# Designing a nanobody against Ta1429

Target, the UPF0159 protein Ta1429 from Thermoplasma acidophilum: EKVRLIKYSNEREEMQKVLALLMYPFAEDASGIISRIKAMELSEASAILERIRDLRKNRRMKVGRPFEAVNYVFEVTTNYGAFRDLQRHRFLSIVRKPLTVSYGFDVPPIIAKMPDLSEEYAEAMKDAERVYRIIKERYGAWIAQYAVPFAYRYPVVFTTNLAEATYFIELRSTPQAHFDLRDIAIRMYNEIKSVHPSLAGIIKFV

Starting nanobody: QVQLVESGGALVQPGGSLRLSCAASGFTFSSYTMRWYRQAPGKEREWVAGITGDSGLTSYEDSVEGRFTISRDDARNTVYLQMNSLKPEDTAVYYCAADYYEGNTLYVSDYWGQGTQVTVSS

Modelled complex:
């Protein structure tokens, strides 16, 4: 459960909001646009989103502010290195727990390919875990956090919107992205796609 | 209480077909987004397919698109996964999930049943 979607809204209503915001600058009558959008067939709304997708010729062309109206809550369980990179993205409204040894640790892929190094790495993590428990017993959990290696995981909950999620996913799903961030980006994409199949189409450069 | 019961898993040969069912009880089915997940031994659970409530829009993970079809029967509170052209890498325990809503907000359920085992081997 490296990436969990926790909370989202009904897609039809979200599509109506996005379309209303997209059309408003070109409207003479706001109530007429709202009525038209409410009466719109789902297939017509999806076709409009497809045209917007098609206008994006490369990942530098952002999806626009109307897509900020679509919000998601995610929980991500990952190591500190990946979490630090997640924090660089402006979409984060983050709630997290103190560092602990309770969620296991990640082994970098280059180490995982070398059995002797993998075993040595795991033993070092076990040693750090033992030190964490000693410090926690004597001095409490706050001080014990300093003994937790960066490879250990912890869950964080954050809120994002579809515009920021699109930017993050398209930036971090490339082969040049750090392997942890790429995996998170692809998993976020799949979670959005599973609940918002029409809106997820705007995420073009995956 | 909310209950989801998966069935239809079996041993099949590569290239074969199988239909999974997920019977739901304890809620009004038609408004809920239904999703299939799978978990191979030693791997994390991963999303396979989804079907939205009310509008019935479907979506698929890239590796199964074109081979798997999700459908729903709201009168019977059942979601199906038709799996065609099965491959050894489709071997996993398959789970269904229902997202429920309060007002206009949907919450992803973390209730998991025992699932149904699909094994693809010669």
């Amino acid at each position: 459960e490296k990436v969990r979607l926790i909370k989202y809204s009904n897609e039809r209503e979200e599509m109506q909001k996005v379309l209303a915001l997209l059309m408003y600058p070109f409207a003479e009558d706001a109530s007429g646009i709202i009525s038209r959008i409410k009466a719109m067939e789902l297939s017509e709304a999806s076709a409009i989103l497809e045209r917007i997708r098609d206008l994006r010729k490369n990942r530098r062309m952002k999806v626009g502010r109307p897509f900020e109206a679509v919000n998601y809550v995610f929980e991500v369980t990952t190591n500190y290195g990946a979490f630090r990179d997640l924090q660089r993205h402006r979409f984060l409204s983050i709630v997290r727990k103190p560092l602990t040894v309770s969620y296991g640790f990640d082994v970098p892929p280059i180490i995982a390919k070398m059995p002797d190094l993998s075993e040595e790495y795991a033993e070092a993590m076990k040693d750090a875990e033992r030190v964490y428990r000693i410090i926690k017993e004597r001095y409490g959990a706050w001080i014990a956090q300093y003994a937790v290696p960066f490879a250990y995981r912890y869950p964080v909950v954050f809120t994002t919107n579809l515009a920021e999620a699109t930017y993050f996913i398209e930036l971090r799903s490339t082969p040049q992205a750090h392997f942890d961030l790429r995996d998170i980006a692809i998993r976020m994409y799949n979670e959005i796609k599973s609940v918002h199949p029409s809106l997820a189409g705007i995420i073009k450069f995956v | 209480q909310v209950q989801l019961v998966e069935s239809g898993g079996a041993l099949v040969q590569p290239g074969g077909s199988l239909r999974l069912s997920c019977a739901a009880s304890g809620f009004t089915f038609s408004s809920y987004t239904m999703r299939w997940y799978r978990q191979a031994p030693g791997k994390e659970r991963e999303w396979v397919a989804g079907i939205t409530g009310d509008s019935g829009l479907t979506s698929y993970e890239d590796s199964v698109e074109g081979r798997f079809t999700i459908s729903r029967d709201d009168a019977r509170n059942t979601v199906y996964l038709q799996m065609n052209s099965l491959k050894p890498e489709d071997t996993a325990v398959y789970y269904c999930a229902a997202d429920y809503y309060e007002g206009n907000t949907l919450y992803v359920s973390d209730y998991w049943g025992q699932g149904t085992q699909v094994t693809v081997s010669s």

The site combines a strand near the target's N-terminus with a helical patch around target residues R187 to S198. The binder's CDR3 runs along the strand, making backbone hydrogen bonds to target I6 and Y8. Its CDR1, CDR2 and framework cover the helical patch, where binder R35 and D62 form salt bridges with target E191 and K193, respectively.

All structures and outcomes here are model predictions, and none comes from an experiment. Numbering is sequential along each chain and follows no antibody scheme. Each mutant is built from, and compared with, the best design so far, called the working design.

## CDR1 and CDR3 around target Y8

What happens when the binder takes T33S in CDR1 and L106I in CDR3?

Result: Predicted binding is improved, and both mutations enter the working design. Like the leucine before it, I106 makes a backbone hydrogen bond with target Y8 and rests against Y8, S9 and N10. Residue 33 still grazes target Y8 but no longer reaches S194, and binder N104 loses a hydrogen bond to target E13. These contacts do not explain the gain, and neither mutation can be credited alone.

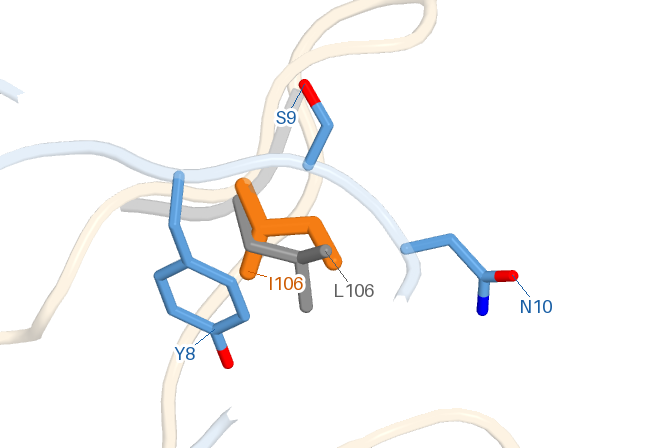
L106I beside target Y8, S9 and N10, with the old side chain in gray, the new one in orange and target residues in blue. Dashes in these pictures mark polar contacts in a single prediction; the description keeps to bonds found in a majority of the models.

How does the binder respond to S33T with N104T in CDR3?

Result: Predicted binding is unchanged, so neither is kept. T33 adds faint contact with target S194 and V195, and T104 with target N10 and E13. Binder E44 also shifts its hydrogen bond from the backbone of target K2 to that of E1. Glancing contacts and an exchanged bond probably add little.

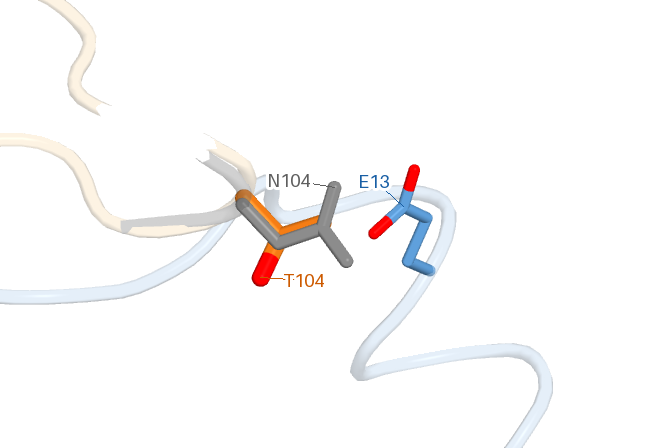
N104T, shown with target E13.

What does a longer polar side chain, S33Q, do?

Result: The predicted effect is neutral, and S33 stays. Where serine only brushes target Y8, glutamine lies against it and hydrogen-bonds to the backbone of target V195. The cost of ordering a flexible side chain may offset this, as may repulsion between binder E44 and target E1, which now sit close together.

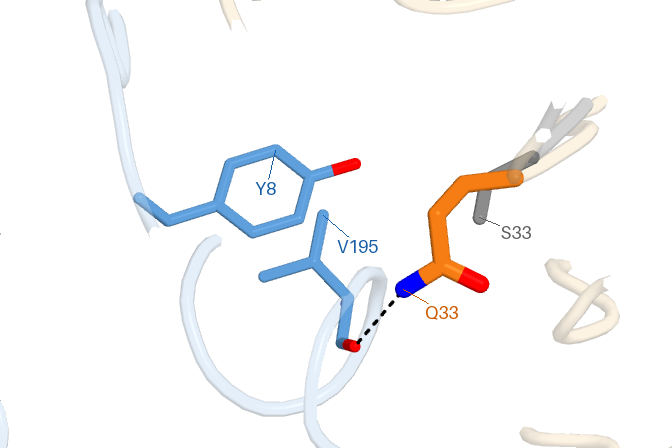
S33Q, shown with target Y8 and V195.

## CDR3 and target K7

What follows from combining S33T, Y100T and T105Y?

Result: The mutant is expected neither to help nor to hurt, and it is set aside. Tyrosine at 105 leans on target K7 as threonine does, so the larger ring finds no new partner. Binder position 100 has no lasting target contact with either side chain, and T33 adds only a light touch on target S194.

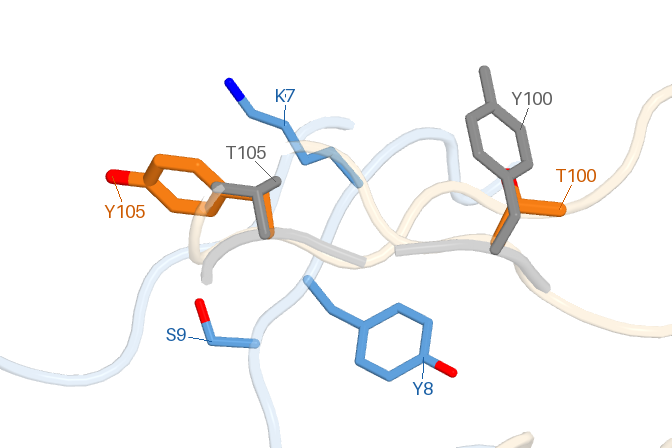
T105Y and Y100T, shown with target K7, Y8 and S9.

How do the CDR3 mutations A97T, A98K and T105E fare together?

Result: Predicted binding is stronger, and all three are carried forward. E105 keeps the contact with target K7 and adds a salt bridge to its positive charge, while binder R35 settles against target S194. Binder positions 97 and 98 make no persistent target contact before or after. The salt bridge is the most visible change, but this mutant cannot show which mutation matters.

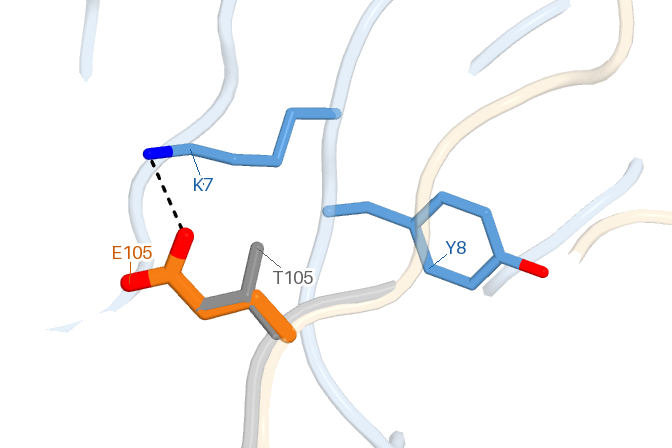
T105E, shown with target K7 and Y8.

## The CDR loops across strand and helical patch

What does S33Q do alongside a charge reversal in CDR3, E102K?

Result: Predicted binding stays about the same, as does the working design. Q33 trades serine's faint contact with target Y8 for hydrogen bonds to the backbone of target S194 and V195, and it nestles against V195. Residue 102 has no stable target contact with either charge. Losses elsewhere may cancel the new bonds: binder R35 gives up its salt bridge with target E191, binder D54 its hydrogen bond to target N10, and binder L57 its contact with target L42.

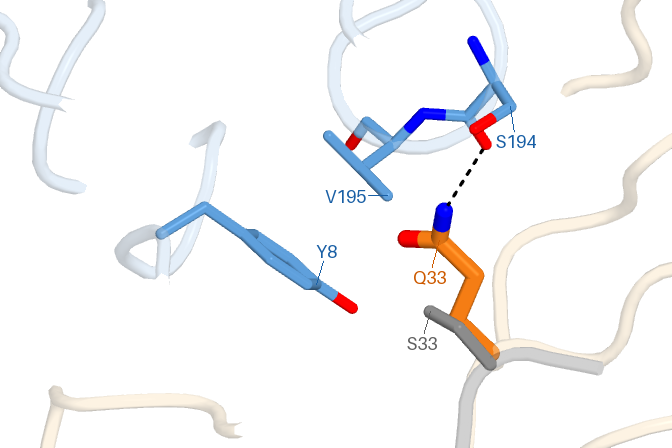
S33Q, shown with target Y8, S194 and V195.

What about S33T alone?

Result: The predicted effect is neutral, so serine remains. Threonine, one methyl group larger, grazes target S194 as well as Y8. Binder D110 gains a salt bridge with target R4, while binder D54 loses its hydrogen bond to target N10. Either small hydroxyl side chain seems to serve, which hints that L106I lies behind the first mutant's gain.

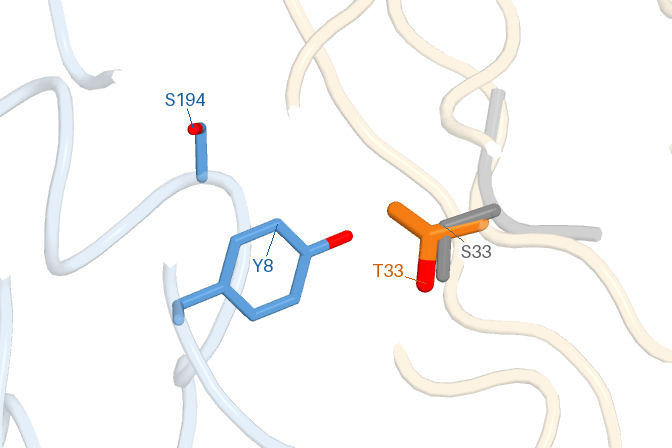
S33T, shown with target Y8 and S194.

What comes of lengthening an acidic CDR2 side chain with D54E?

Result: Predicted binding is unchanged, and D54 is retained. Aspartate hydrogen-bonds to target N10, whereas glutamate hardly meets it. Binder N104 gains hydrogen bonds to target N10 and E13, but binder E44 and R45 lose their polar links to target K2 and E1. The gains and losses plausibly balance.

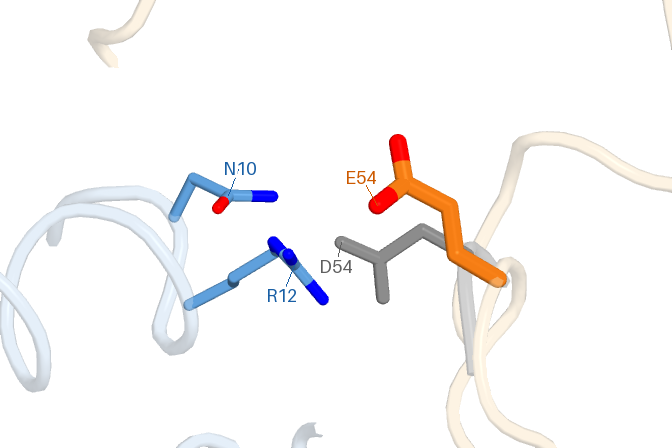
D54E, shown with target N10 and R12.

How does a mutant carrying S33T, E102K and E105T compare?

Result: The predicted effect is positive, and this becomes the working design. T105 still lies against target K7, though the salt bridge is gone. T33 lightly meets target S194, K102 has no regular target partner, and binder Y37 now presses against target E191. That framework contact or the removal of two negative charges might contribute, but no single mutation is isolated as the cause.

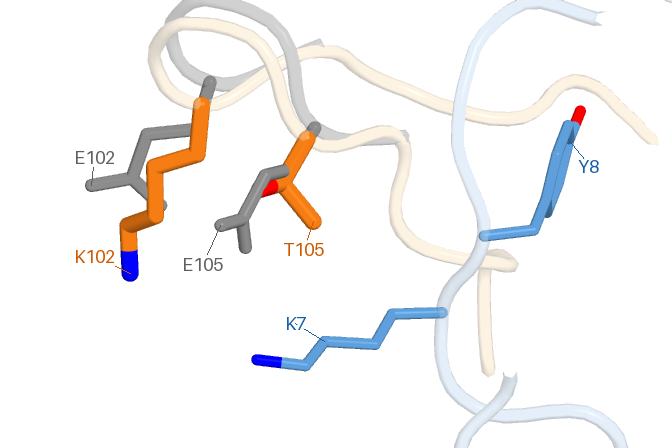
E105T and E102K, shown with target K7 and Y8.

What if CDR2 takes G50A and S55T while CDR3 takes T105E?

Result: Predicted binding is reduced, and the mutant is dropped. A50 and T55 turn marginal contacts with target S194 and L42, respectively, into closer ones, and E105 touches target K7 without a salt bridge. However, binder R35 loses its packing against target S194 and V195, as does binder Y37 against target E191. Added bulk in CDR2 may unsettle the fit on the helical patch.

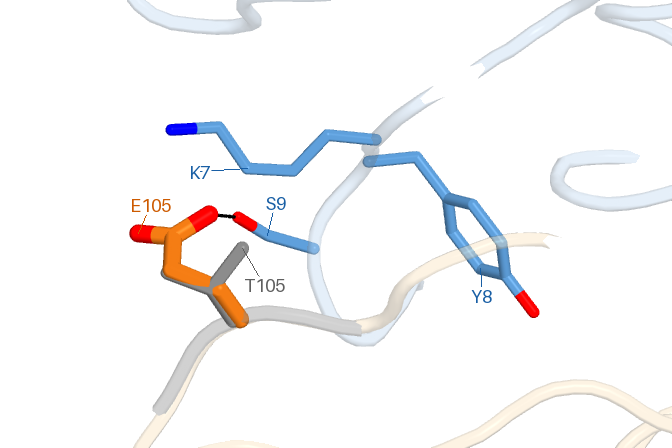
T105E, shown with target K7, Y8 and S9.

## CDR3 from the strand to the loop's base

What does T105E do by itself?

Result: It leaves predicted binding about level, and T105 stays. Glutamate keeps the contact with target K7 and restores the salt bridge. The attraction may only repay the cost of drawing two charged groups away from water. This suggests that the accompanying mutations account for the earlier outcomes involving T105E.

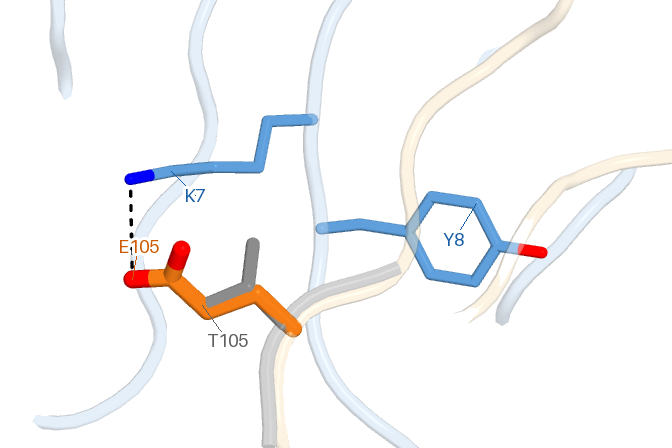
T105E, shown with target K7 and Y8.

And if T105E comes with T97A and K98A?

Result: This combination is expected to hurt and is not adopted. E105 stays against target K7 and hydrogen-bonds to target S9, while binder Y37 loses its packing against target E191. Since T105E alone is neutral, the return to alanines is the likely cause. Neither 97 nor 98 holds a target contact, so they may act by shaping the base of CDR3.

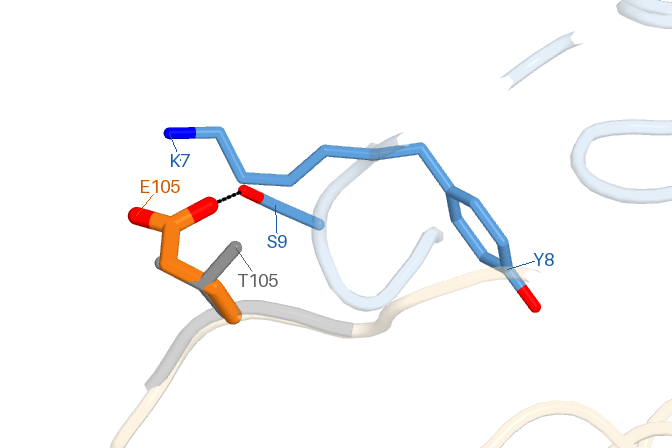
T105E, shown with target K7, Y8 and S9.

How does the acidic pair D54E and T105E perform?

Result: Predicted binding is unchanged, so the working design stands. Residue 54 loses its already faint contact with target N10, and E105 again adds a salt bridge to target K7. The outcome agrees with what each mutation does separately.

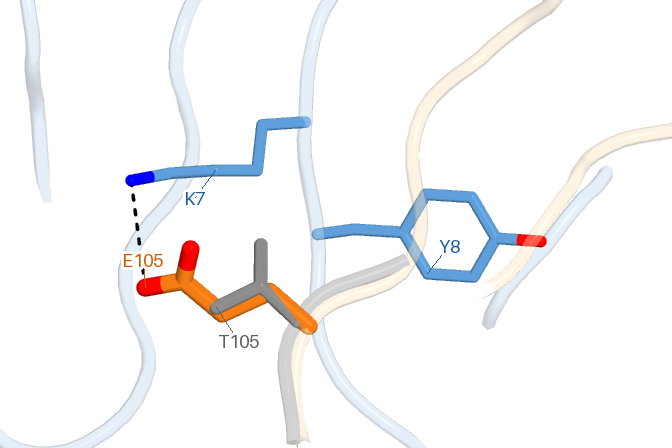
T105E, shown with target K7 and Y8.

What is the effect of T97A with K98T?

Result: Predicted binding is much weaker, and T97 and K98 are kept. Neither position engages the target steadily before or after, yet the helical patch suffers. Binder R35 loses its salt bridge with target E191 and its contact with V195, and binder Y37 loses its hydrogen bond to E191. A salt bridge gained between binder E44 and target R187 does not compensate. The base of CDR3 may help position R35 and Y37, although the roles of 97 and 98 cannot be separated.

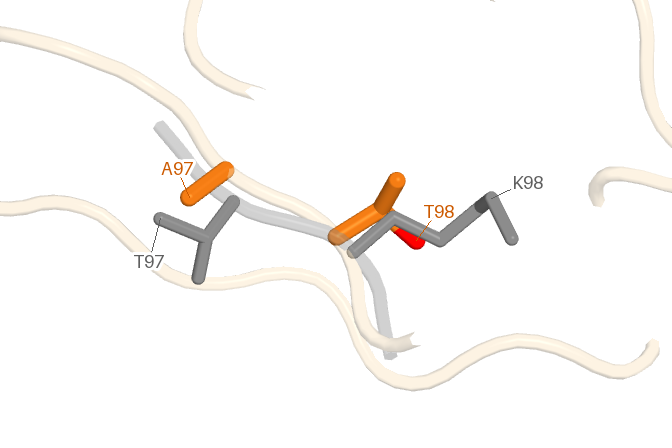
T97A and K98T, with no target residue near enough to be drawn.

## The whole interface

The best design overall is the working design reached with S33T, E102K and E105T. It differs from the start by A97T, A98K, E102K and L106I. Its predicted binding is much stronger than the starting nanobody's, and its interface is modelled with confidence.

Final nanobody: QVQLVESGGALVQPGGSLRLSCAASGFTFSSYTMRWYRQAPGKEREWVAGITGDSGLTSYEDSVEGRFTISRDDARNTVYLQMNSLKPEDTAVYYCTKDYYKGNTIYVSDYWGQGTQVTVSS

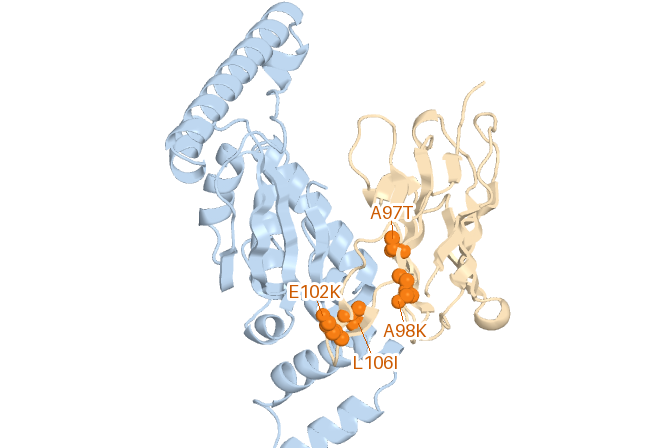
The final complex, with the target in pale blue, the binder in pale orange and side chains that differ from the start as orange spheres.

Along the target strand, the predictions favor hydrophobic CDR3 residues that also pair through their backbones: binder I106 with target Y8, and binder V108 with target I6. Binder D99 hydrogen-bonds to Y8, and aromatic Y107 lies against target K7.

On the helical patch, the favored design meets target E191 with a positive R35 and a hydrogen-bonding Y37, and target K193 with an acidic D62. The binder's aromatic W47 covers target N190, K193 and S194, and its nonpolar L57 covers target L42 and P197. These binder residues are never mutated, so their importance is inferred from contacts.

The predictions also favor keeping binder T97 and K98 together, despite their lack of direct contacts, and K102 is supported only in combination. Extra hydrogen bonds at binder position 33 or a salt bridge at 105 bring no clear predicted benefit. The changes to avoid are replacing the 97–98 pair and, probably, enlarging 50 and 55 together, since both accompany a looser modelled hold around target E191.